User: How does this starting antibody Fv sit on its target, a chemotaxis protein?

Target: MNAQRRNLIKAVLADLADLRGRVETIQSEEQDAFDNMPESLQATERGQANEAASEALDEALSAFDEIGSSLNEAMA

Starting design: VH: EVKLVESGGGLVKPGGSLKLSCAASGFTFRHYHMSWVRQSPEKRLEWVAEVYRFGKTKYYPDTVTGRFTISRDNAKNILYLEMSSLRSEDTAMYYCTRVLKRPNAGGTFGYWGQGTLVTVSA VL: DILLTQSPASLSASVGETVTITCRASENVLNFLAWYQQKQGKSPQLLVYNADNLFEGVPSRFSGSGSDTQFSLKINTLQPEDFGTYYCQHGFFLPVTFGGGTKLEIK

Predicted structure:
Amino acid sequence: MNAQRRNLIKAVLADLADLRGRVETIQSEEQDAFDNMPESLQATERGQANEAASEALDEALSAFDEIGSSLNEAMA
Amino acid sequence: EVKLVESGGGLVKPGGSLKLSCAASGFTFRHYHMSWVRQSPEKRLEWVAEVYRFGKTKYYPDTVTGRFTISRDNAKNILYLEMSSLRSEDTAMYYCTRVLKRPNAGGTFGYWGQGTLVTVSA
Amino acid sequence: DILLTQSPASLSASVGETVTITCRASENVLNFLAWYQQKQGKSPQLLVYNADNLFEGVPSRFSGSGSDTQFSLKINTLQPEDFGTYYCQHGFFLPVTFGGGTKLEIK
């Protein structure tokens, strides 16, 4: 790994961090939408779909973390 | 006001087990990733476990992998840390922490409990 | 694992002085660097996240700076309540790690 390729990976990591932040914002909005439902609606299929979407977004955040970890290891 | 209260620490022999609890209040618990951070007698801080909002995604450093299990009960607002095969180097103050929820903030610990002491000694 | 080296390990300063403590990372952590304050007998408290963002309720006399591998925490017009130990911590890539601490003593 040379200095030029390390700098290219740094740029990728910066973009990855930005994209991860955008996913976190979407997840926060999904959680707010669930919280703004009446409690009776939260228990229905519609409310459960909101929670399933939030869980899938957690899985996406985990995938960003794994990519970032691998790219950082490559620069070592 | 955000409040995190740890319990379950104590004196245990090497090879023993403990389960720590953290009662959370003053915020919507299920909205936050939660972590455990420990501080050794030498005052070194070490992250030891993290669990995501839904209790499925969990991360550990190599120092505790296979021996510690983080979990959460979002209905009761409790975070847990099950520790097994304890060693003297696990002696520390164990802090319950709430991971900062901000765009691009990463793994930063915004709120800390007062800690529970775990002593591993023969 | 990424090693964070803080300097100095300890320092003494008078009330009203400005102090700067530093944190060097063994590998690039971009801007994912946080600073914590720990007073004697208390838990750590977050001061700065993402290198230069002040956490809620933290006095404006604290400021963070730096990127990549070199970071600083500056405390302007030091107050008696600023006595304690300061830790840096990187937070993008697991495992997250902390620096060894800087003990700030008030003269």

Expert: It lies across the target's helices. Heavy-chain Arg30 and Lys56 pair with target Asp35 and Glu55, while heavy-chain His33, Tyr52, Arg53 and Phe54 surround target Asp58. Light-chain Leu30, Phe92 and Phe93 cover target Leu13. Numbering is sequential along each chain. The structures are models, so every binding effect drawn from them is a prediction.

User: What do heavy-chain R30L and R53G do?

Expert: This design is predicted to bind better and becomes the working design. Leu30 gives up arginine's contacts with target Phe34 and Asp35. Gly53 loses target Gln27 and the Asp58 salt bridge, keeping only a backbone hydrogen bond. New hydrogen bonds from heavy-chain Thr28 and His31 to target Asp35 and Glu51 may compensate, but the contacts do not clearly explain the gain.

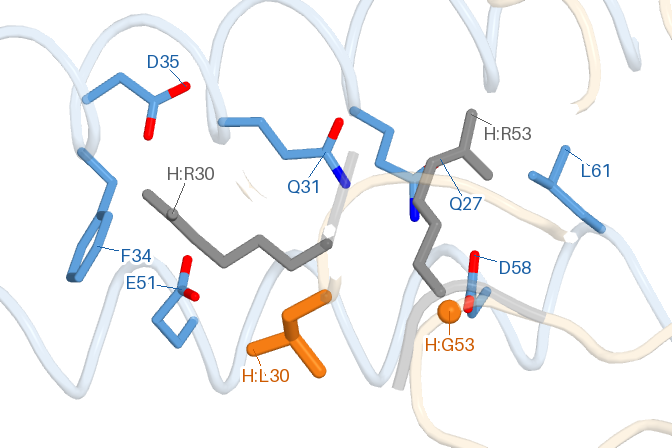
Heavy-chain R53G and R30L near target Gln27, Phe34, Asp35 and Asp58, with old side chains gray, new ones orange and target residues blue. Only one of the repeated predictions is pictured each time, with dashes for its possible hydrogen bonds; the text counts only contacts that most of the models share.

User: What about adding heavy-chain Y32F and G53R with light-chain N28E?

Expert: Predicted binding is better again, and all three carry forward. The pose shifts, and the restored Arg53 bridges to target Glu24 and Asp58 and hydrogen-bonds to Gln27. Light-chain Glu28 pairs with target Lys10, where asparagine has no lasting contact in the previous design. Heavy-chain position 32 stays unengaged. The matched charges plausibly help, though no substitution is isolated.

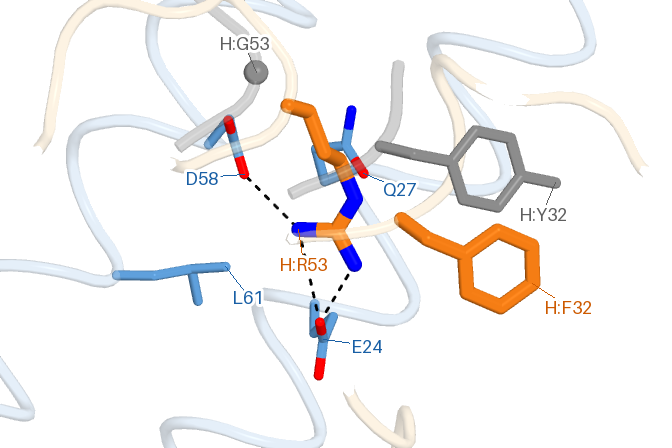
Heavy-chain G53R and Y32F with target Glu24, Gln27 and Asp58.

User: And heavy-chain L30R, T57S and N104S with light-chain P95S?

Expert: The combination is predicted to bind better, making it the working design. Arg30 trades leucine's packing against target Gln31 for salt bridges to Asp35 and Glu51. Ser57 hydrogen-bonds to target Ser62 rather than Glu59. Two previously unengaged positions reach the target: Ser104 makes a backbone hydrogen bond with target Arg20, and light-chain Ser95 grazes target Asn72. The wider polar network may account for the gain.

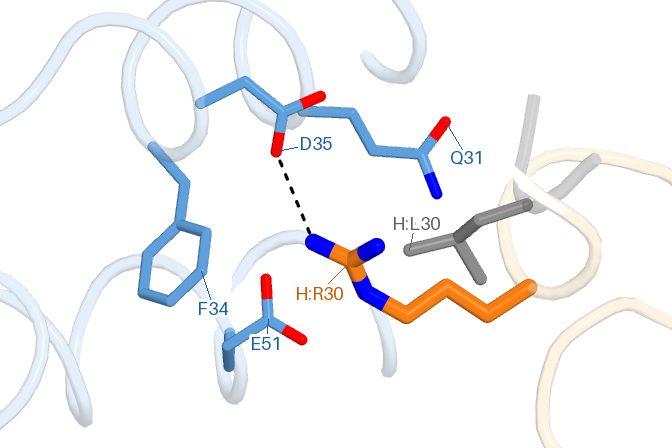
Heavy-chain L30R with target Gln31, Asp35 and Glu51.

User: How do heavy-chain F32Y and K101P fare with light-chain E28N and F92A?

Expert: Predicted binding is about the same, so the working design stays. Light-chain Ala92 loses the packing against target Leu13, but light-chain Leu30 picks it up. Likewise, the salt bridge to target Lys10 passes from light-chain position 28 to Glu27. Heavy-chain Pro101 rests against target Glu24, and Tyr32 remains unengaged. Neighbors appear to cover the losses.

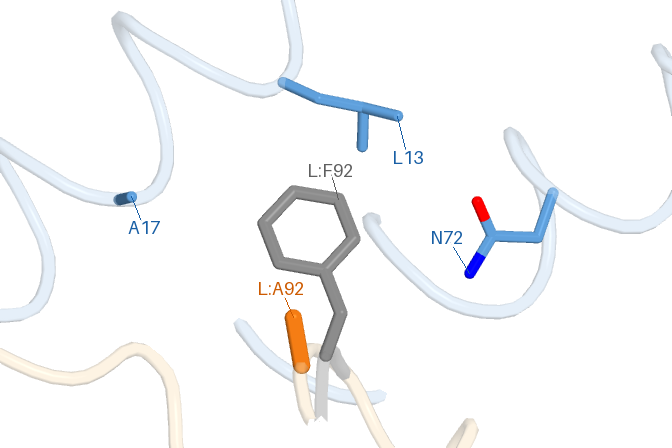
Light-chain F92A with target Leu13, Ala17 and Asn72.

User: What happens with heavy-chain H31W, Y52K and Y59R?

Expert: This design is predicted to bind far worse and is dropped. Trp31 keeps histidine's target partners, and Lys52 and Arg59 form salt bridges to target Asp65 and Glu66. However, Lys52 loses tyrosine's packing against target Asp58 and puts positive charge near target Arg20. Light-chain salt bridges to target Arg6 and Lys10 also vanish. Repulsion and lost contacts may outweigh the new pairs.

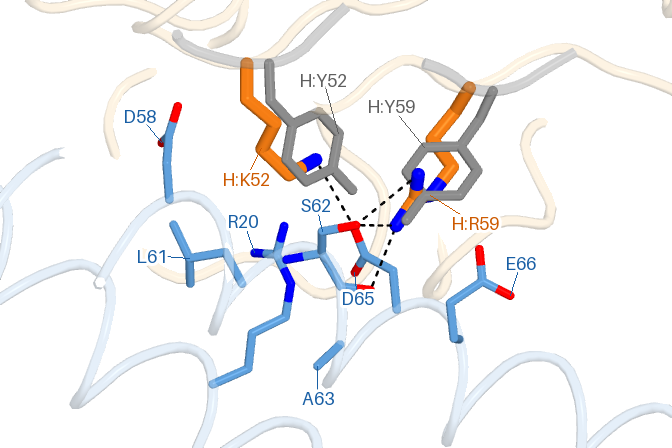
Heavy-chain Y52K and Y59R with target Arg20, Asp58, Asp65 and Glu66.

User: What about heavy-chain R53H and A105I with light-chain L94F?

Expert: The prediction is worse binding, so none is kept. His53 still hydrogen-bonds to target Gln27 and Asp58, but this shorter, mostly neutral side chain lacks arginine's salt bridges. Ile105 adds packing against target Arg20, while light-chain Phe94 loses target Ser69. Salt bridges to target Asp35 and Lys10 disappear too, so reduced charge pairing is a plausible cause.

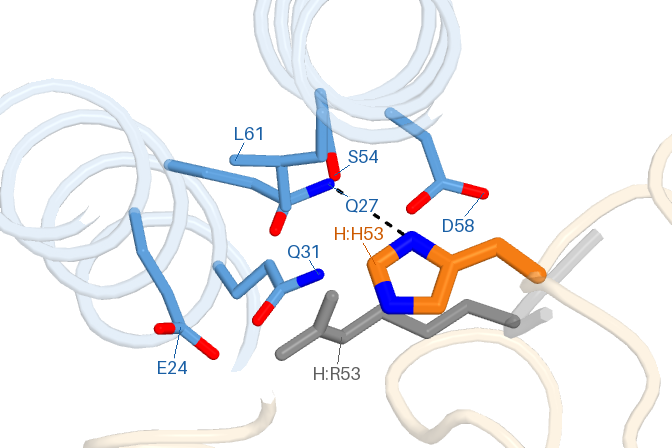
Heavy-chain R53H with target Glu24, Gln27, Gln31 and Asp58.

User: And heavy-chain R53H together with H33Q?

Expert: That pair is predicted to bind far worse than the working design. His53 forfeits the salt bridges to target Glu24 and Asp58 and the bond to Gln27, while Gln33 fails to replace histidine's hydrogen bond to target Asp58. Both substitutions take interactions from the same aspartate, suggesting that it is an anchor.

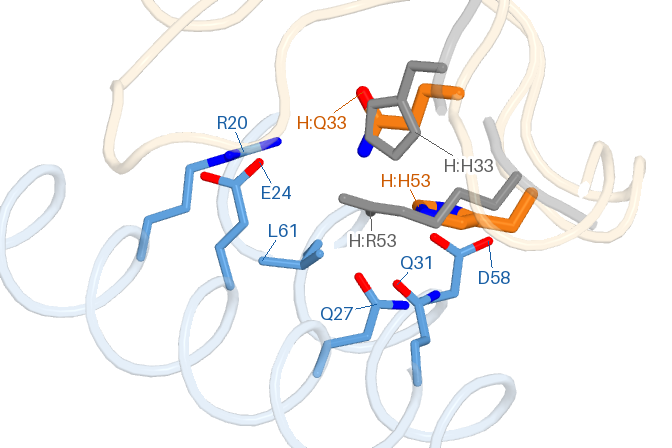
Heavy-chain R53H and H33Q with target Glu24, Gln27 and Asp58.

User: What do heavy-chain F32Y and light-chain F92L do?

Expert: They leave predicted binding essentially unchanged and are not adopted. Leu92 reproduces phenylalanine's packing against target Leu13 and its backbone hydrogen bond with target Asn72, so an aromatic ring seems unnecessary there. Neither side chain at heavy-chain position 32 holds a lasting target contact.

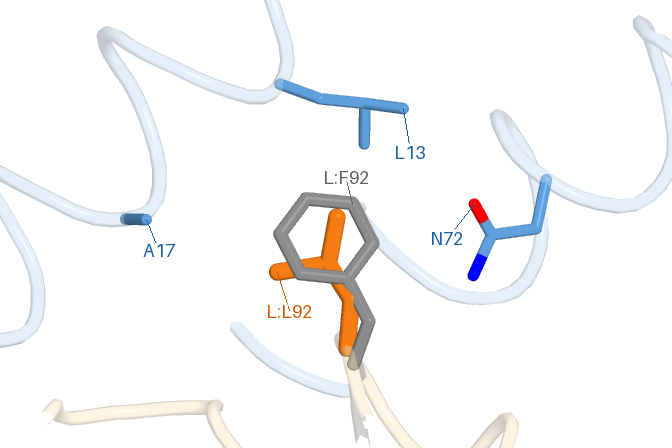
Light-chain F92L with target Leu13, Ala17 and Asn72.

User: How about heavy-chain R30T and F54R with light-chain L94Y?

Expert: Far worse binding is predicted, and the working design stands. Thr30 loses the salt bridges to target Asp35 and Glu51. Heavy-chain Phe54 lies across target Ser54, Glu55 and Asp58, whereas arginine engages only Glu55. Hydrogen bonds from heavy-chain His33 and the Arg53 backbone to target Asp58 also go, and light-chain Tyr94 loses target Ser69. Any of these losses could contribute.

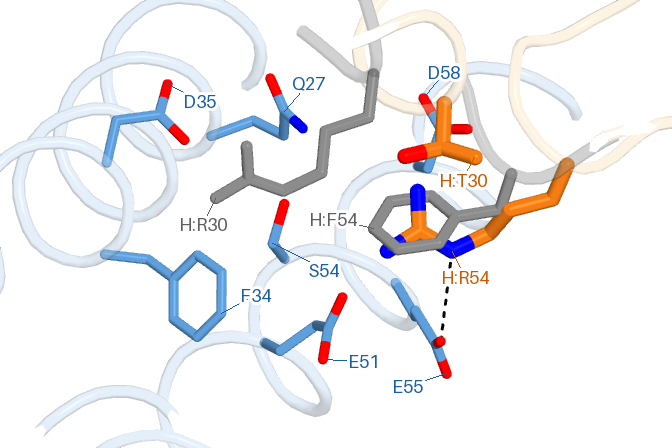
Heavy-chain F54R and R30T with target Asp35, Glu51, Glu55 and Asp58.

User: What if heavy-chain F54R comes with K101N and P103S instead?

Expert: This design is also predicted to bind far worse and is set aside. Arg54 now pairs with target Glu51 and touches Asp58, yet the same hydrogen bonds to Asp58 disappear. Ser103 loses proline's contact with target Gly21, and position 101 stays peripheral. Both F54R designs suggest that the ring helps seat its neighbors around target Asp58, although neither tests it alone.

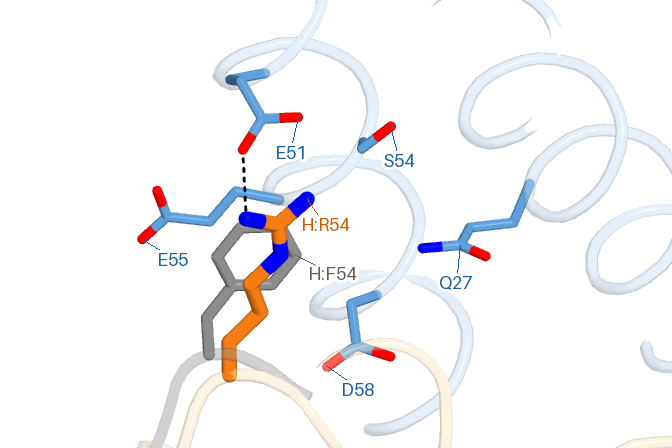
Heavy-chain F54R with target Glu51, Ser54, Glu55 and Asp58.

User: What comes of light-chain E27Y and L94H?

Expert: Together they are predicted to bind worse, so neither carries forward. Neutral Tyr27 cannot keep glutamate's salt bridge to target Arg6. His94 still touches target Asp65 but, unlike leucine, misses Ser69. Heavy-chain Ala105 also loses target Ala17. The cost may reflect both charge and fit.

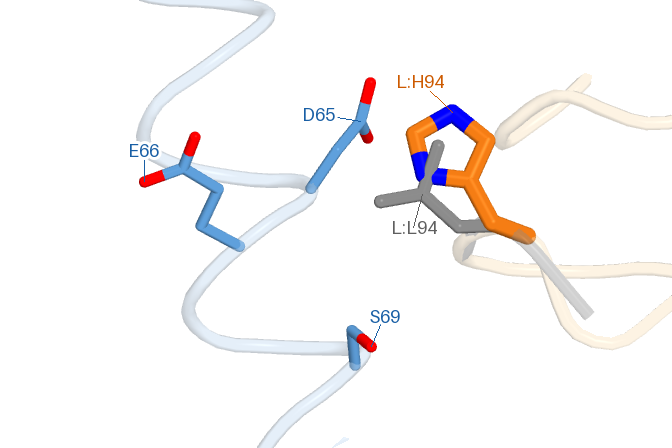
Light-chain L94H with target Asp65, Glu66 and Ser69.

User: And heavy-chain R53P with S57T?

Expert: Predicted binding is worse than for the working design. Pro53 merely rests against target Asp58, with no charge for salt bridges and no backbone NH to donate. Even glycine keeps the backbone hydrogen bond here, which may help explain their different outcomes. Thr57 loses serine's bond to target Ser62, and heavy-chain His33 loses its bond to target Asp58.

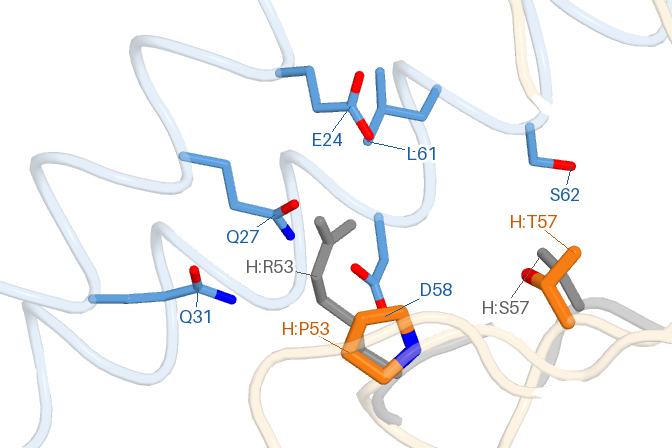
Heavy-chain R53P and S57T with target Glu24, Gln27, Asp58 and Ser62.

User: What about heavy-chain F54V, R102Y and S104N with light-chain F93Y?

Expert: The design is predicted to bind far worse and is not kept. The smaller Val54 reaches only target Glu55, Asn104 loses the backbone bond with target Arg20, and position 102 remains marginal. Light-chain Tyr93 brings a hydroxyl into a largely nonpolar patch, bonding to the backbone of target Leu13 and Ala17 but losing Phe64. Poorer packing on either chain could be responsible.

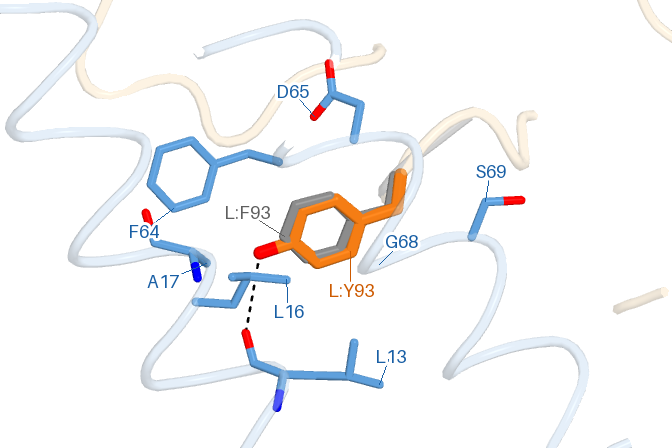
Light-chain F93Y with target Leu13, Leu16, Ala17 and Phe64.

User: How do heavy-chain P103D and S104A fare with light-chain L30Q and L94D?

Expert: The prediction is far worse binding, leaving the working design in place. Asp103, Ala104 and Gln30 lose or loosen their respective contacts with target Gly21, Arg20 and Ala14. Light-chain Asp94 keeps target Ser69 but loses Asp65, perhaps because the two acids repel. Salt bridges to target Arg6 and Lys10 also break, so the cause may be spread widely.

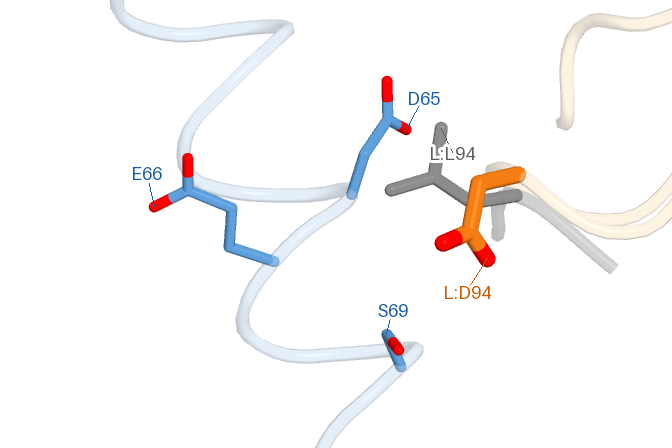
Light-chain L94D with target Asp65, Glu66 and Ser69.

User: What do heavy-chain K56R and P103I do with light-chain E28Q and S95D?

Expert: Predicted binding holds about level, and the working design is retained. Arg56 preserves lysine's salt bridge to target Glu55 and adds packing against Glu55 and Glu59. That may offset Ile103 losing target Gly21 and light-chain Gln28 losing the bridge to target Lys10. Light-chain Asp95, like serine, only brushes target Asn72.

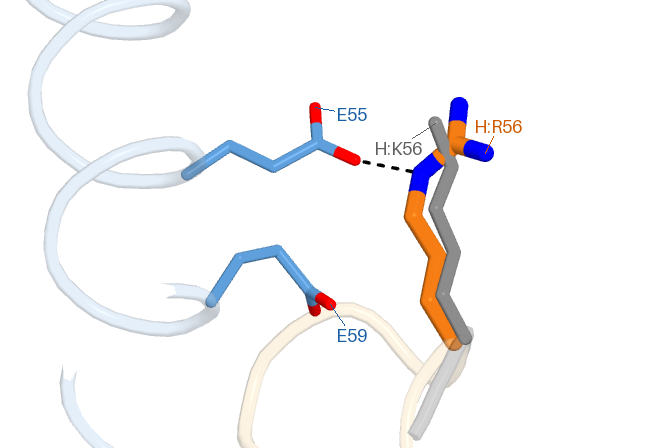
Heavy-chain K56R with target Glu55 and Glu59.

User: Which design is best overall?

Expert: The third, which is predicted to bind far better than the start and has a confidently modeled interface. Its net substitutions are heavy-chain Y32F, T57S and N104S and light-chain N28E and P95S, with heavy-chain Arg30 and Arg53 both restored.

Final design: VH: EVKLVESGGGLVKPGGSLKLSCAASGFTFRHFHMSWVRQSPEKRLEWVAEVYRFGKSKYYPDTVTGRFTISRDNAKNILYLEMSSLRSEDTAMYYCTRVLKRPSAGGTFGYWGQGTLVTVSA VL: DILLTQSPASLSASVGETVTITCRASEEVLNFLAWYQQKQGKSPQLLVYNADNLFEGVPSRFSGSGSDTQFSLKINTLQPEDFGTYYCQHGFFLSVTFGGGTKLEIK

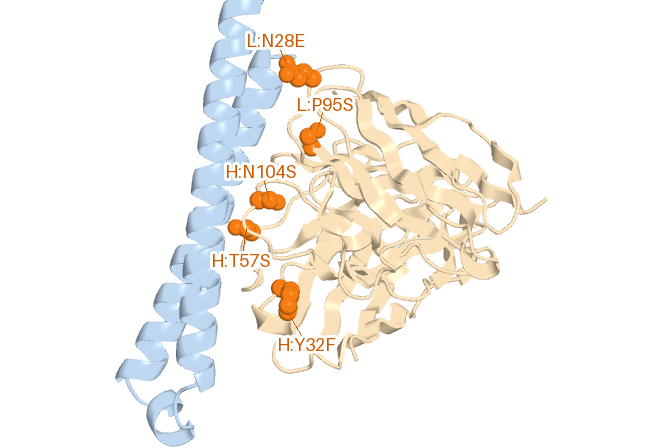
The whole final complex, with the target pale blue, the binder pale orange and side chains that differ from the start as orange spheres.

User: What does this target want from a binder?

Expert: The substitutions come in groups, so individual preferences are inferred. The predictions favor surrounding target Asp58 with heavy-chain His33 for hydrogen bonding, aromatic Tyr52 and Phe54 for packing, and Arg53 for salt bridges and a backbone bond. Positive side chains at heavy-chain positions 30 and 56 suit target Asp35, Glu51 and Glu55, although the first design improves without Arg30 or Arg53.

On the light chain, they favor acids at positions 27 and 28 facing target Arg6 and Lys10, Phe93 against target Leu13, Leu16 and Phe64, and Leu94 spanning target Asp65 and Ser69. Heavy-chain position 32 and light-chain positions 28, 92 and 95 appear tolerant.

They disfavor positive charge at heavy-chain position 52, histidine or proline at 53, arginine or valine at 54, and aromatic or acidic residues at light-chain position 94. Avoid gaining a salt bridge at the expense of the packing and hydrogen bonds around target Asp58.